Scientist: The target is a DUF6907 domain-containing protein from Nocardioides: MDDQRPTWLQESCPAWCTREHEEDDHPADRYHASEATFLPAIAATADTVPAASSADAVELIIHIRRQLDDPTDWVTVEPAQTRLPRLTLTRESAARLVRALAEQLDRDA

The starting nanobody is: QVQLVESGGGLVQPGRSLRLSCAASGYSIDYYSVAWYRQAPGKQRELVASITEDDETYYADSVKGRFTISRDNGKNTVYLQMNSLKPEDTAVYYCNVRFFNYWGQGTQVTVSS

Predicted structure:
């Protein structure tokens, strides 16, 4: 009634946070997160030299997360329903990765 | 494309056990918190148990010591082992993946003589 936000949430949400924070959230679930992007991709499923015969359609799950009382944003890229590991970087490192990938792709242009 | 399917409910006598399953498809649950909720007729849905991505668990006081939540990442499934069932445990049980706020369709558990 008088408190529209959970008692444990003593900071403002980042603009990108879409989580509905609730009083009974487990302490480990008390964080800010973006709505996930599900990005279709073709990924190699073997741990050897990539080949079309070992490639599959996957979805990459992409989101940003920030813990309470911690200004660090963590960007995750997670292959769904695969055994491939997810990648979690600071926002700053993710931005550097985007630039590095763009540079690599331009070499084929 | 993302689905949760609960199973394992049924009609049992007091003092018996059931194991509920929550099977996920379309993503891996290894990295996400999963919770079991229940809703009895005429009551609000209540949190029963949860398990975090780091395997930390929480239980409502009414089920502590009787219910155990666990996960099998190889099967992309979360379980609720319910022992020493009481008539008060009668409800529809739902699983929820908190990060995505996805819900299953629910499975009925009825505990009566």
């Amino acid at each position: 009634m008088d408190d529209q936000r959970p008692t444990w949430l003593q900071e403002s949400c980042p603009a990108w946070c879409t989580r509905e924070h609730e009083e009974d959230d487990h302490p480990a679930d008390r964080y800010h997160a973006s709505e996930a992007t599900f990005l279709p991709a073709i990924a190699a499923t073997a741990d050897t030299v990539p080949a079309a015969s070992s490639a599959d359609a996957v979805e990459l799950i992409i989101h940003i997360r920030r813990q309470l009382d911690d200004p660090t944003d963590w960007v995750t890229v997670e292959p769904a329903q695969t055994r491939l590991p997810r990648l979690t970087l600071t926002r700053e490192s993710a931005a550097r990765l985007v630039r590095a990938l763009a540079e690599q792709l331009d070499r084929d242009a | 494309q993302v689905q949760l399917v609960e199973s394992g409910g049924g009609l049992v006598q007091p003092g018996r056990s059931l194991r509920l399953s929550c099977a996920a498809s379309g993503y891996s649950i290894d990295y996400y918190s999963v919770a079991w909720y229940r809703q009895a007729p005429g009551k609000q849905r209540e949190l029963v148990a949860s398990i975090t991505e780091d395997d930390e668990t929480y239980y409502a006081d009414s089920v502590k010591g009787r219910f155990t939540i666990s996960r099998d990442n190889g099967k992309n499934t979360v379980y609720l082992q319910m022992n020493s069932l009481k008539p008060e445990d009668t409800a529809v049980y739902y699983c929820n993946v908190r990060f995505f706020n996805y819900w299953g369709q629910g499975t009925q558990v009825t505990v009566s003589s």

How does it sit?

Colleague: All structures and outcomes here are computed, not measured. Numbering is sequential along each chain. In CDR3, binder Arg98 forms a salt bridge with target Asp25, while binder Phe99 and Phe100 lie against the target's strands. CDR1 meets target Glu78, and CDR2 reaches target His26, Ala28 and Arg65.

Scientist: The first trial puts lysine in place of binder Tyr31, which touches target Glu78 and Arg86, and tyrosine in place of Phe99, which touches target Tyr31, Ala33 and His63. Should I expect this to boost binding?

Colleague: No, expect a decline. No reliable placement emerges, so contacts cannot explain it.

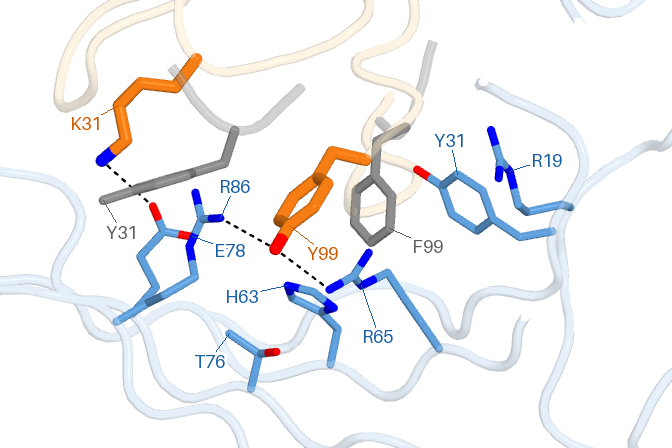
Tyrosine replaces Phe99 and lysine replaces binder Tyr31 near target His63 and Glu78, with old side chains gray, new ones orange and target residues blue. Only one of the repeated predictions is pictured each time, with dashes for its possible hydrogen bonds; the text goes by what most predictions agree on, which may be fewer bonds.

Scientist: Take aspartate in place of Gly26, phenylalanine in place of Tyr27, proline in place of Tyr32 and lysine in place of Glu56. The first two graze target Ala80, Tyr32 hydrogen-bonds to target Glu78, and Glu56 has no steady partner. Does this variant hold on as well as before?

Colleague: No, it is predicted to hold less well, and its position is uncertain. Proline cannot make tyrosine's hydrogen bond, which may contribute.

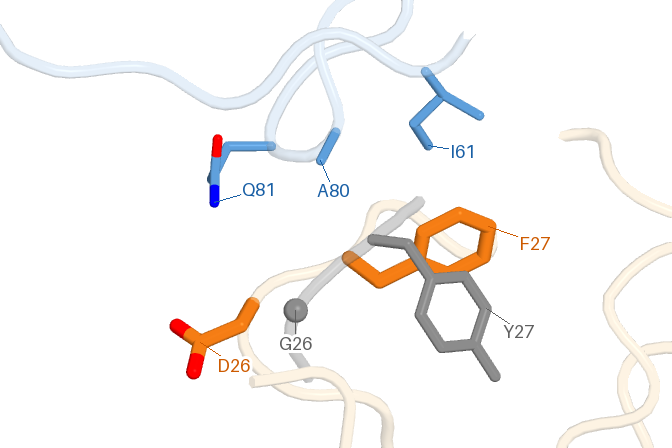
Phenylalanine replaces Tyr27 and aspartate replaces Gly26 near target Ala80 and Gln81.

Scientist: Consider leucine in place of binder Tyr31, asparagine for Thr52, arginine for Glu56 and threonine for Phe100. Thr52 touches target Ala28, and Phe100 touches target Phe38 and Ile61. Is this a weaker or stronger partner?

Colleague: Much weaker in the prediction, with no dependable placement. Losing phenylalanine's nonpolar surface may matter, but no edit is isolated.

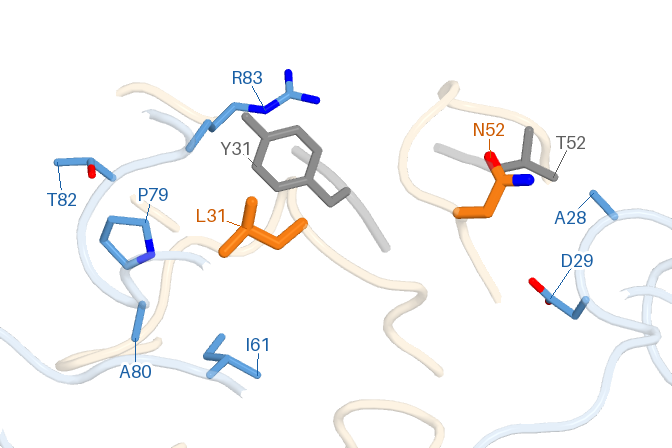
Leucine replaces binder Tyr31 and asparagine replaces Thr52 near target Ala28 and Ala80.

Scientist: Now serine in place of Gly26, glutamate for Tyr31, histidine for Tyr32 and asparagine for Thr57. Both binder tyrosines touch target Glu78, and Thr57 brushes target His26. In the model, does this tighten or loosen the complex?

Colleague: It loosens the modelled complex and leaves its arrangement unclear. The new glutamate might repel target Glu78. The starting design remains the incumbent.

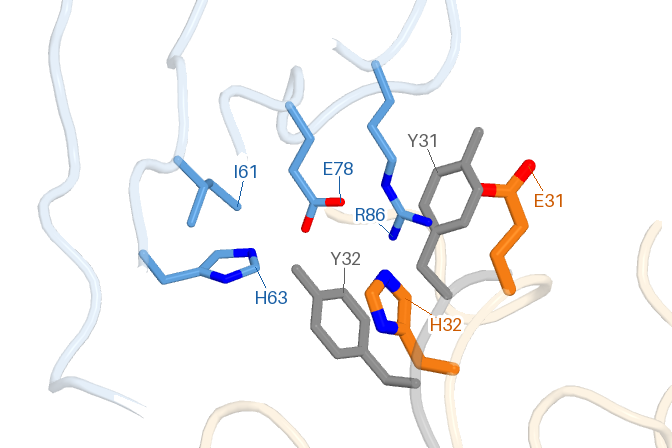
Histidine replaces Tyr32 and glutamate replaces binder Tyr31 near target Glu78 and Arg86.

Scientist: Take arginine in place of Tyr58, which touches target His26, aspartate for Phe99 and isoleucine for Phe100 against the strands, and aspartate for the unengaged Asn101. Does that leave binding intact?

Colleague: Yes, and predicted binding improves, making this the incumbent. The nanobody shifts. Arg58 hydrogen-bonds to target Asp24's backbone, Asp99 forms a salt bridge with target Arg65, Ile100 pairs backbones with target Ala36, and Asp101 hydrogen-bonds to target Thr18 and Arg19. Binder Ser28 also pairs backbones with target Ala80. These polar links plausibly outweigh the lost aromatic packing, though no single edit can take credit.

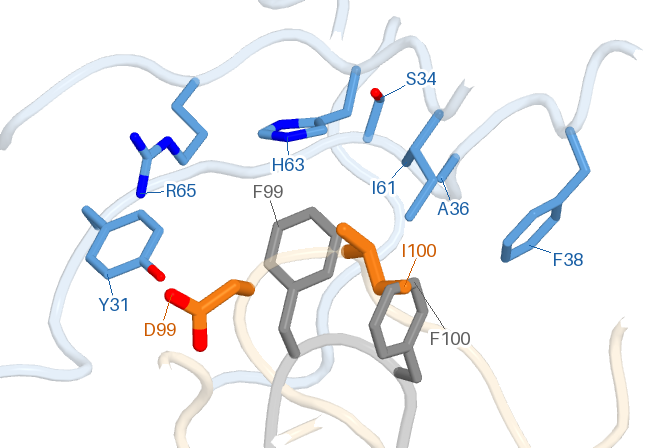
Aspartate replaces Phe99 and isoleucine replaces Phe100 near target Ala36, His63 and Arg65.

Scientist: Binder Thr52 now rests on target His26. How does isoleucine in its place change affinity?

Colleague: Predicted affinity stays about the same, so the incumbent stands. Isoleucine also reaches target Ala28, apparently to little benefit.

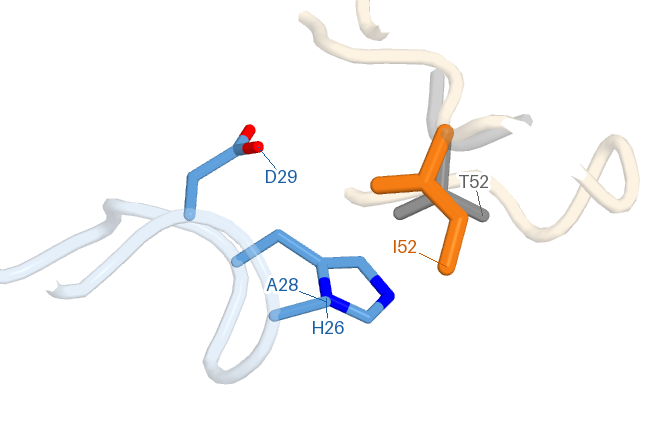
Isoleucine replaces Thr52 near target His26 and Ala28.

Scientist: Consider leucine in place of Tyr27 and glutamate for Ser28, both at target Ala80, with glutamine for Glu56 and tyrosine for Arg58, both at target His26. Should I expect a boost?

Colleague: No, expect a steep decline. The Ala80 contacts survive, but the hydrogen bonds to target His26 and Asp24 vanish, suggesting that this loop needs polar anchoring.

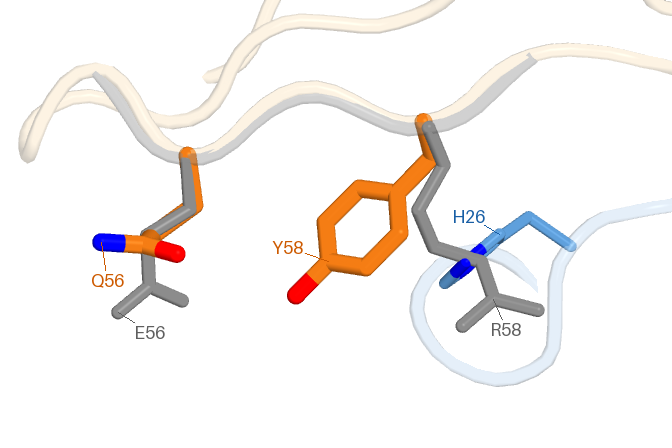
Tyrosine replaces Arg58 and glutamine replaces Glu56 near target His26, with the old binder laid onto the new pose.

Scientist: Take arginine in place of Asp99, the partner of target Arg65, and leucine in place of Ile100, which touches target Ala36 and His63. Does this variant hold on as well?

Colleague: No, its predicted hold is weaker. Leucine keeps the backbone bond and adds target Phe38 and Ile61, but Arg99 sits near target Arg65 and Arg83. Repulsion replacing a salt bridge probably contributes.

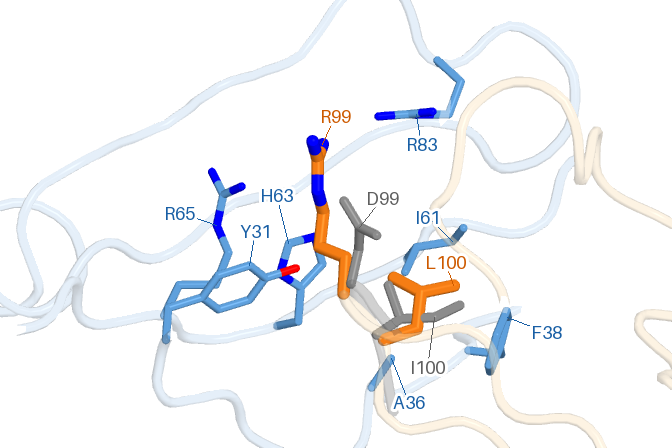
Leucine replaces Ile100 and arginine replaces Asp99 near target Ala36, Arg65 and Arg83.

Scientist: With glutamate in place of Asp101, which bonds to target Thr18 and Arg19, is the nanobody a weaker or stronger partner?

Colleague: Apparently neither, by prediction, so aspartate stays. The longer acid trades those hydrogen bonds for a salt bridge with target Arg19, perhaps an even exchange.

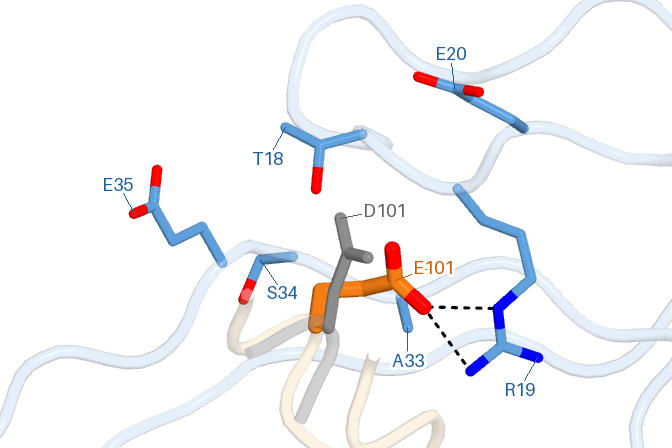
Glutamate replaces Asp101 near target Thr18 and Arg19.

Scientist: Does leucine in place of Ile100 alone, at target Ala36 and His63, tighten or loosen the modelled complex?

Colleague: It loosens it in the model. Leucine leans toward target Phe38 and Ile61 again, this time losing the backbone bond. Isoleucine's shape may simply fit this spot better.

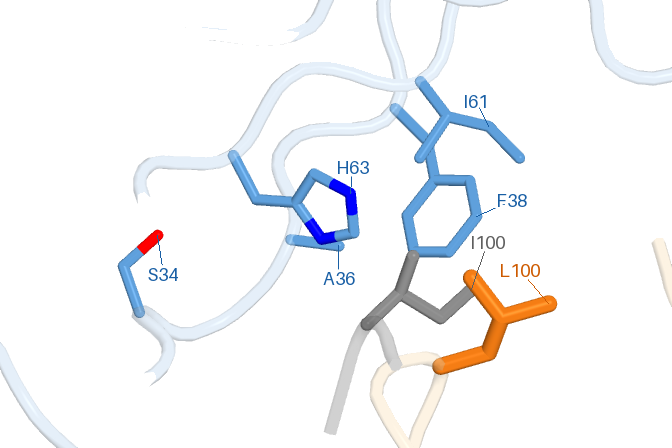
Leucine replaces Ile100 near target Ala36, Phe38 and Ile61.

Scientist: Does glycine in place of Asp101, at target Thr18 and Arg19, leave binding intact?

Colleague: No, it impairs predicted binding. Glycine only skims target Glu35. Since glutamate is tolerated, an acidic side chain reaching target Arg19 seems useful.

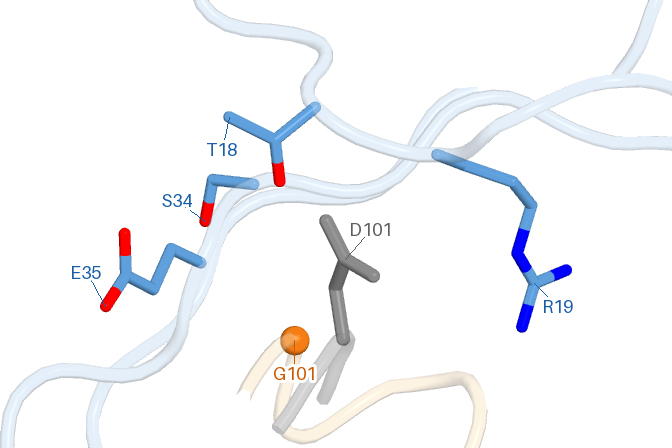
Glycine replaces Asp101 near target Thr18, Arg19 and Glu35.

Scientist: Now glutamine in place of Ser50, which grazes target His26 and Asp29, with tryptophan for Arg58, serine for Arg98 and tyrosine for Asp101. Those three bond to target Asp24, Asp25 and Thr18, respectively. How does affinity change?

Colleague: Predicted affinity falls sharply, and no trustworthy placement emerges. Removing three charged anchors together is a plausible cause.

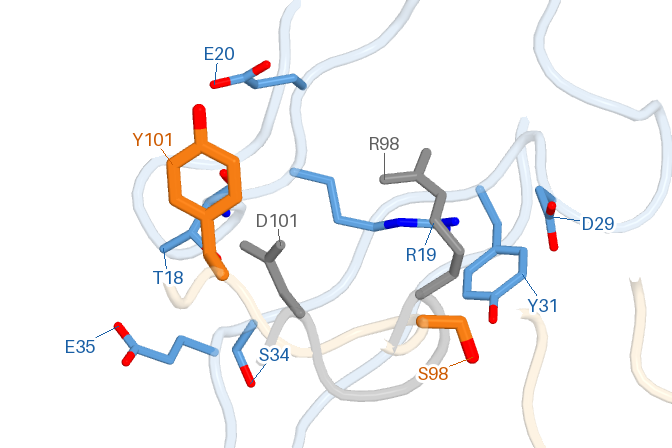
Tyrosine replaces Asp101 and serine replaces Arg98 near target Arg19 and Asp29, with the variant laid onto the earlier pose.

Scientist: Ser28 and Ile100 pair backbones with target Ala80 and Ala36. Should I expect a boost from asparagine in place of Ser28 and tryptophan in place of Ile100?

Colleague: No, expect a large decline. Tryptophan may be too bulky, though the geometry is too uncertain to tell.

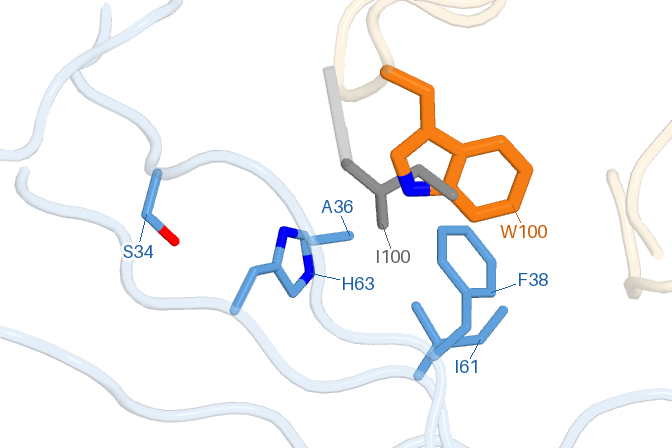
Tryptophan replaces Ile100 near target Ala36 and His63.

Scientist: With proline in place of both Glu56, bonded to target His26, and Ile100, bonded to target Ala36, does the nanobody hold on as well?

Colleague: No, it is predicted to hold far less well, with no settled position. Proline lacks an amide hydrogen and restricts the backbone, which could disrupt the pairing with Ala36.

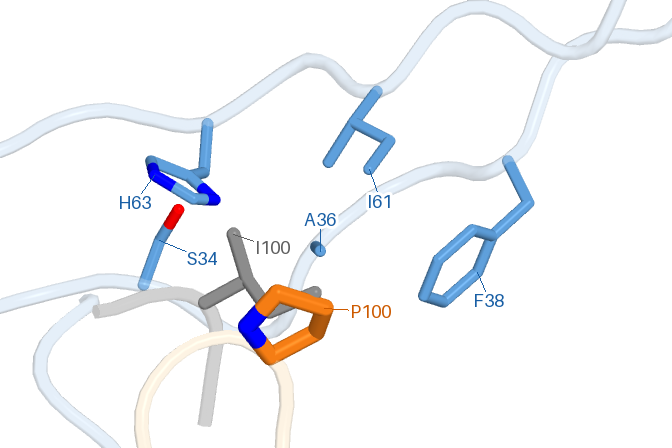
Proline replaces Ile100 near target Ala36 and His63.

Scientist: Take valine in place of Thr52 and aspartate in place of Glu56, both touching target His26. Is this a weaker or stronger partner?

Colleague: Stronger, it appears from the model, and it becomes the incumbent. Val52 adds target Ala28, and Asp56 keeps the hydrogen bond to His26. Isoleucine reaches Ala28 without benefit, so valine's smaller size or the shorter acid may be what helps.

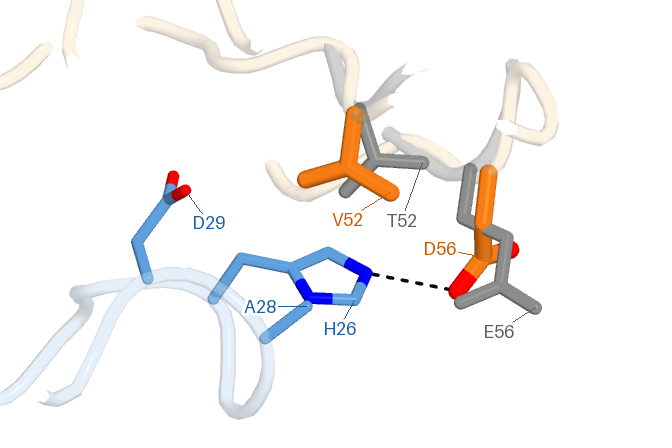
Valine replaces Thr52 and aspartate replaces Glu56 near target His26 and Ala28.

Scientist: Does phenylalanine in place of Tyr27, which rests on target Phe38 and Ala80, tighten or loosen the complex?

Colleague: It tightens the modelled complex, and the edit is kept. The contacts are unchanged and do not explain the gain, though shedding a hydroxyl may suit these nonpolar neighbours.

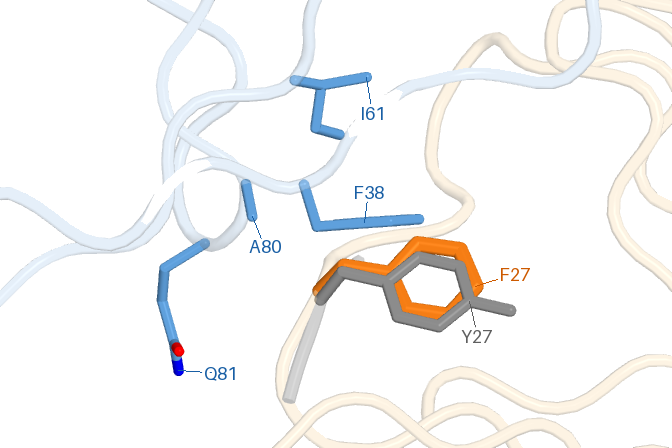
Phenylalanine replaces Tyr27 near target Phe38 and Ala80.

Scientist: Which design is best overall?

Colleague: The one carrying Phe27, Val52, Asp56, Arg58, Asp99, Ile100 and Asp101. It is predicted to be far better than the start, with moderate confidence in its interface.

Its sequence is: QVQLVESGGGLVQPGRSLRLSCAASGFSIDYYSVAWYRQAPGKQRELVASIVEDDDTRYADSVKGRFTISRDNGKNTVYLQMNSLKPEDTAVYYCNVRDIDYWGQGTQVTVSS

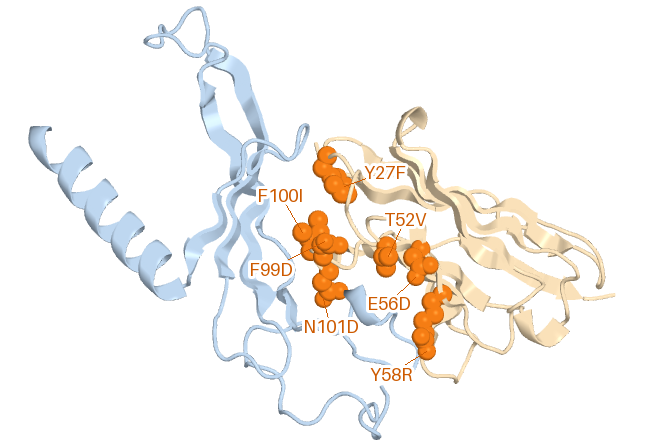
The final complex shows the target in pale blue and the binder in pale orange, with side chains changed from the start as orange spheres.

Scientist: What does this target want from a binder?

Colleague: The predictions favor polar anchors along target Thr18 to His26: binder Arg58 and Arg98, with acids at 56 and 101. They favor nonpolar side chains nearby and along the strands: valine at 52, phenylalanine at 27 and isoleucine at 100, with binder positions 28 and 100 pairing backbones with target Ala80 and Ala36. Single edits support the choices at 27, 100 and 101, while the rest depend on contacts and combined edits. The predictions disfavor leucine at 100 and glycine at 101 and, less certainly, tryptophan or proline at 100, positive charge at 99 and removal of the anchoring arginines.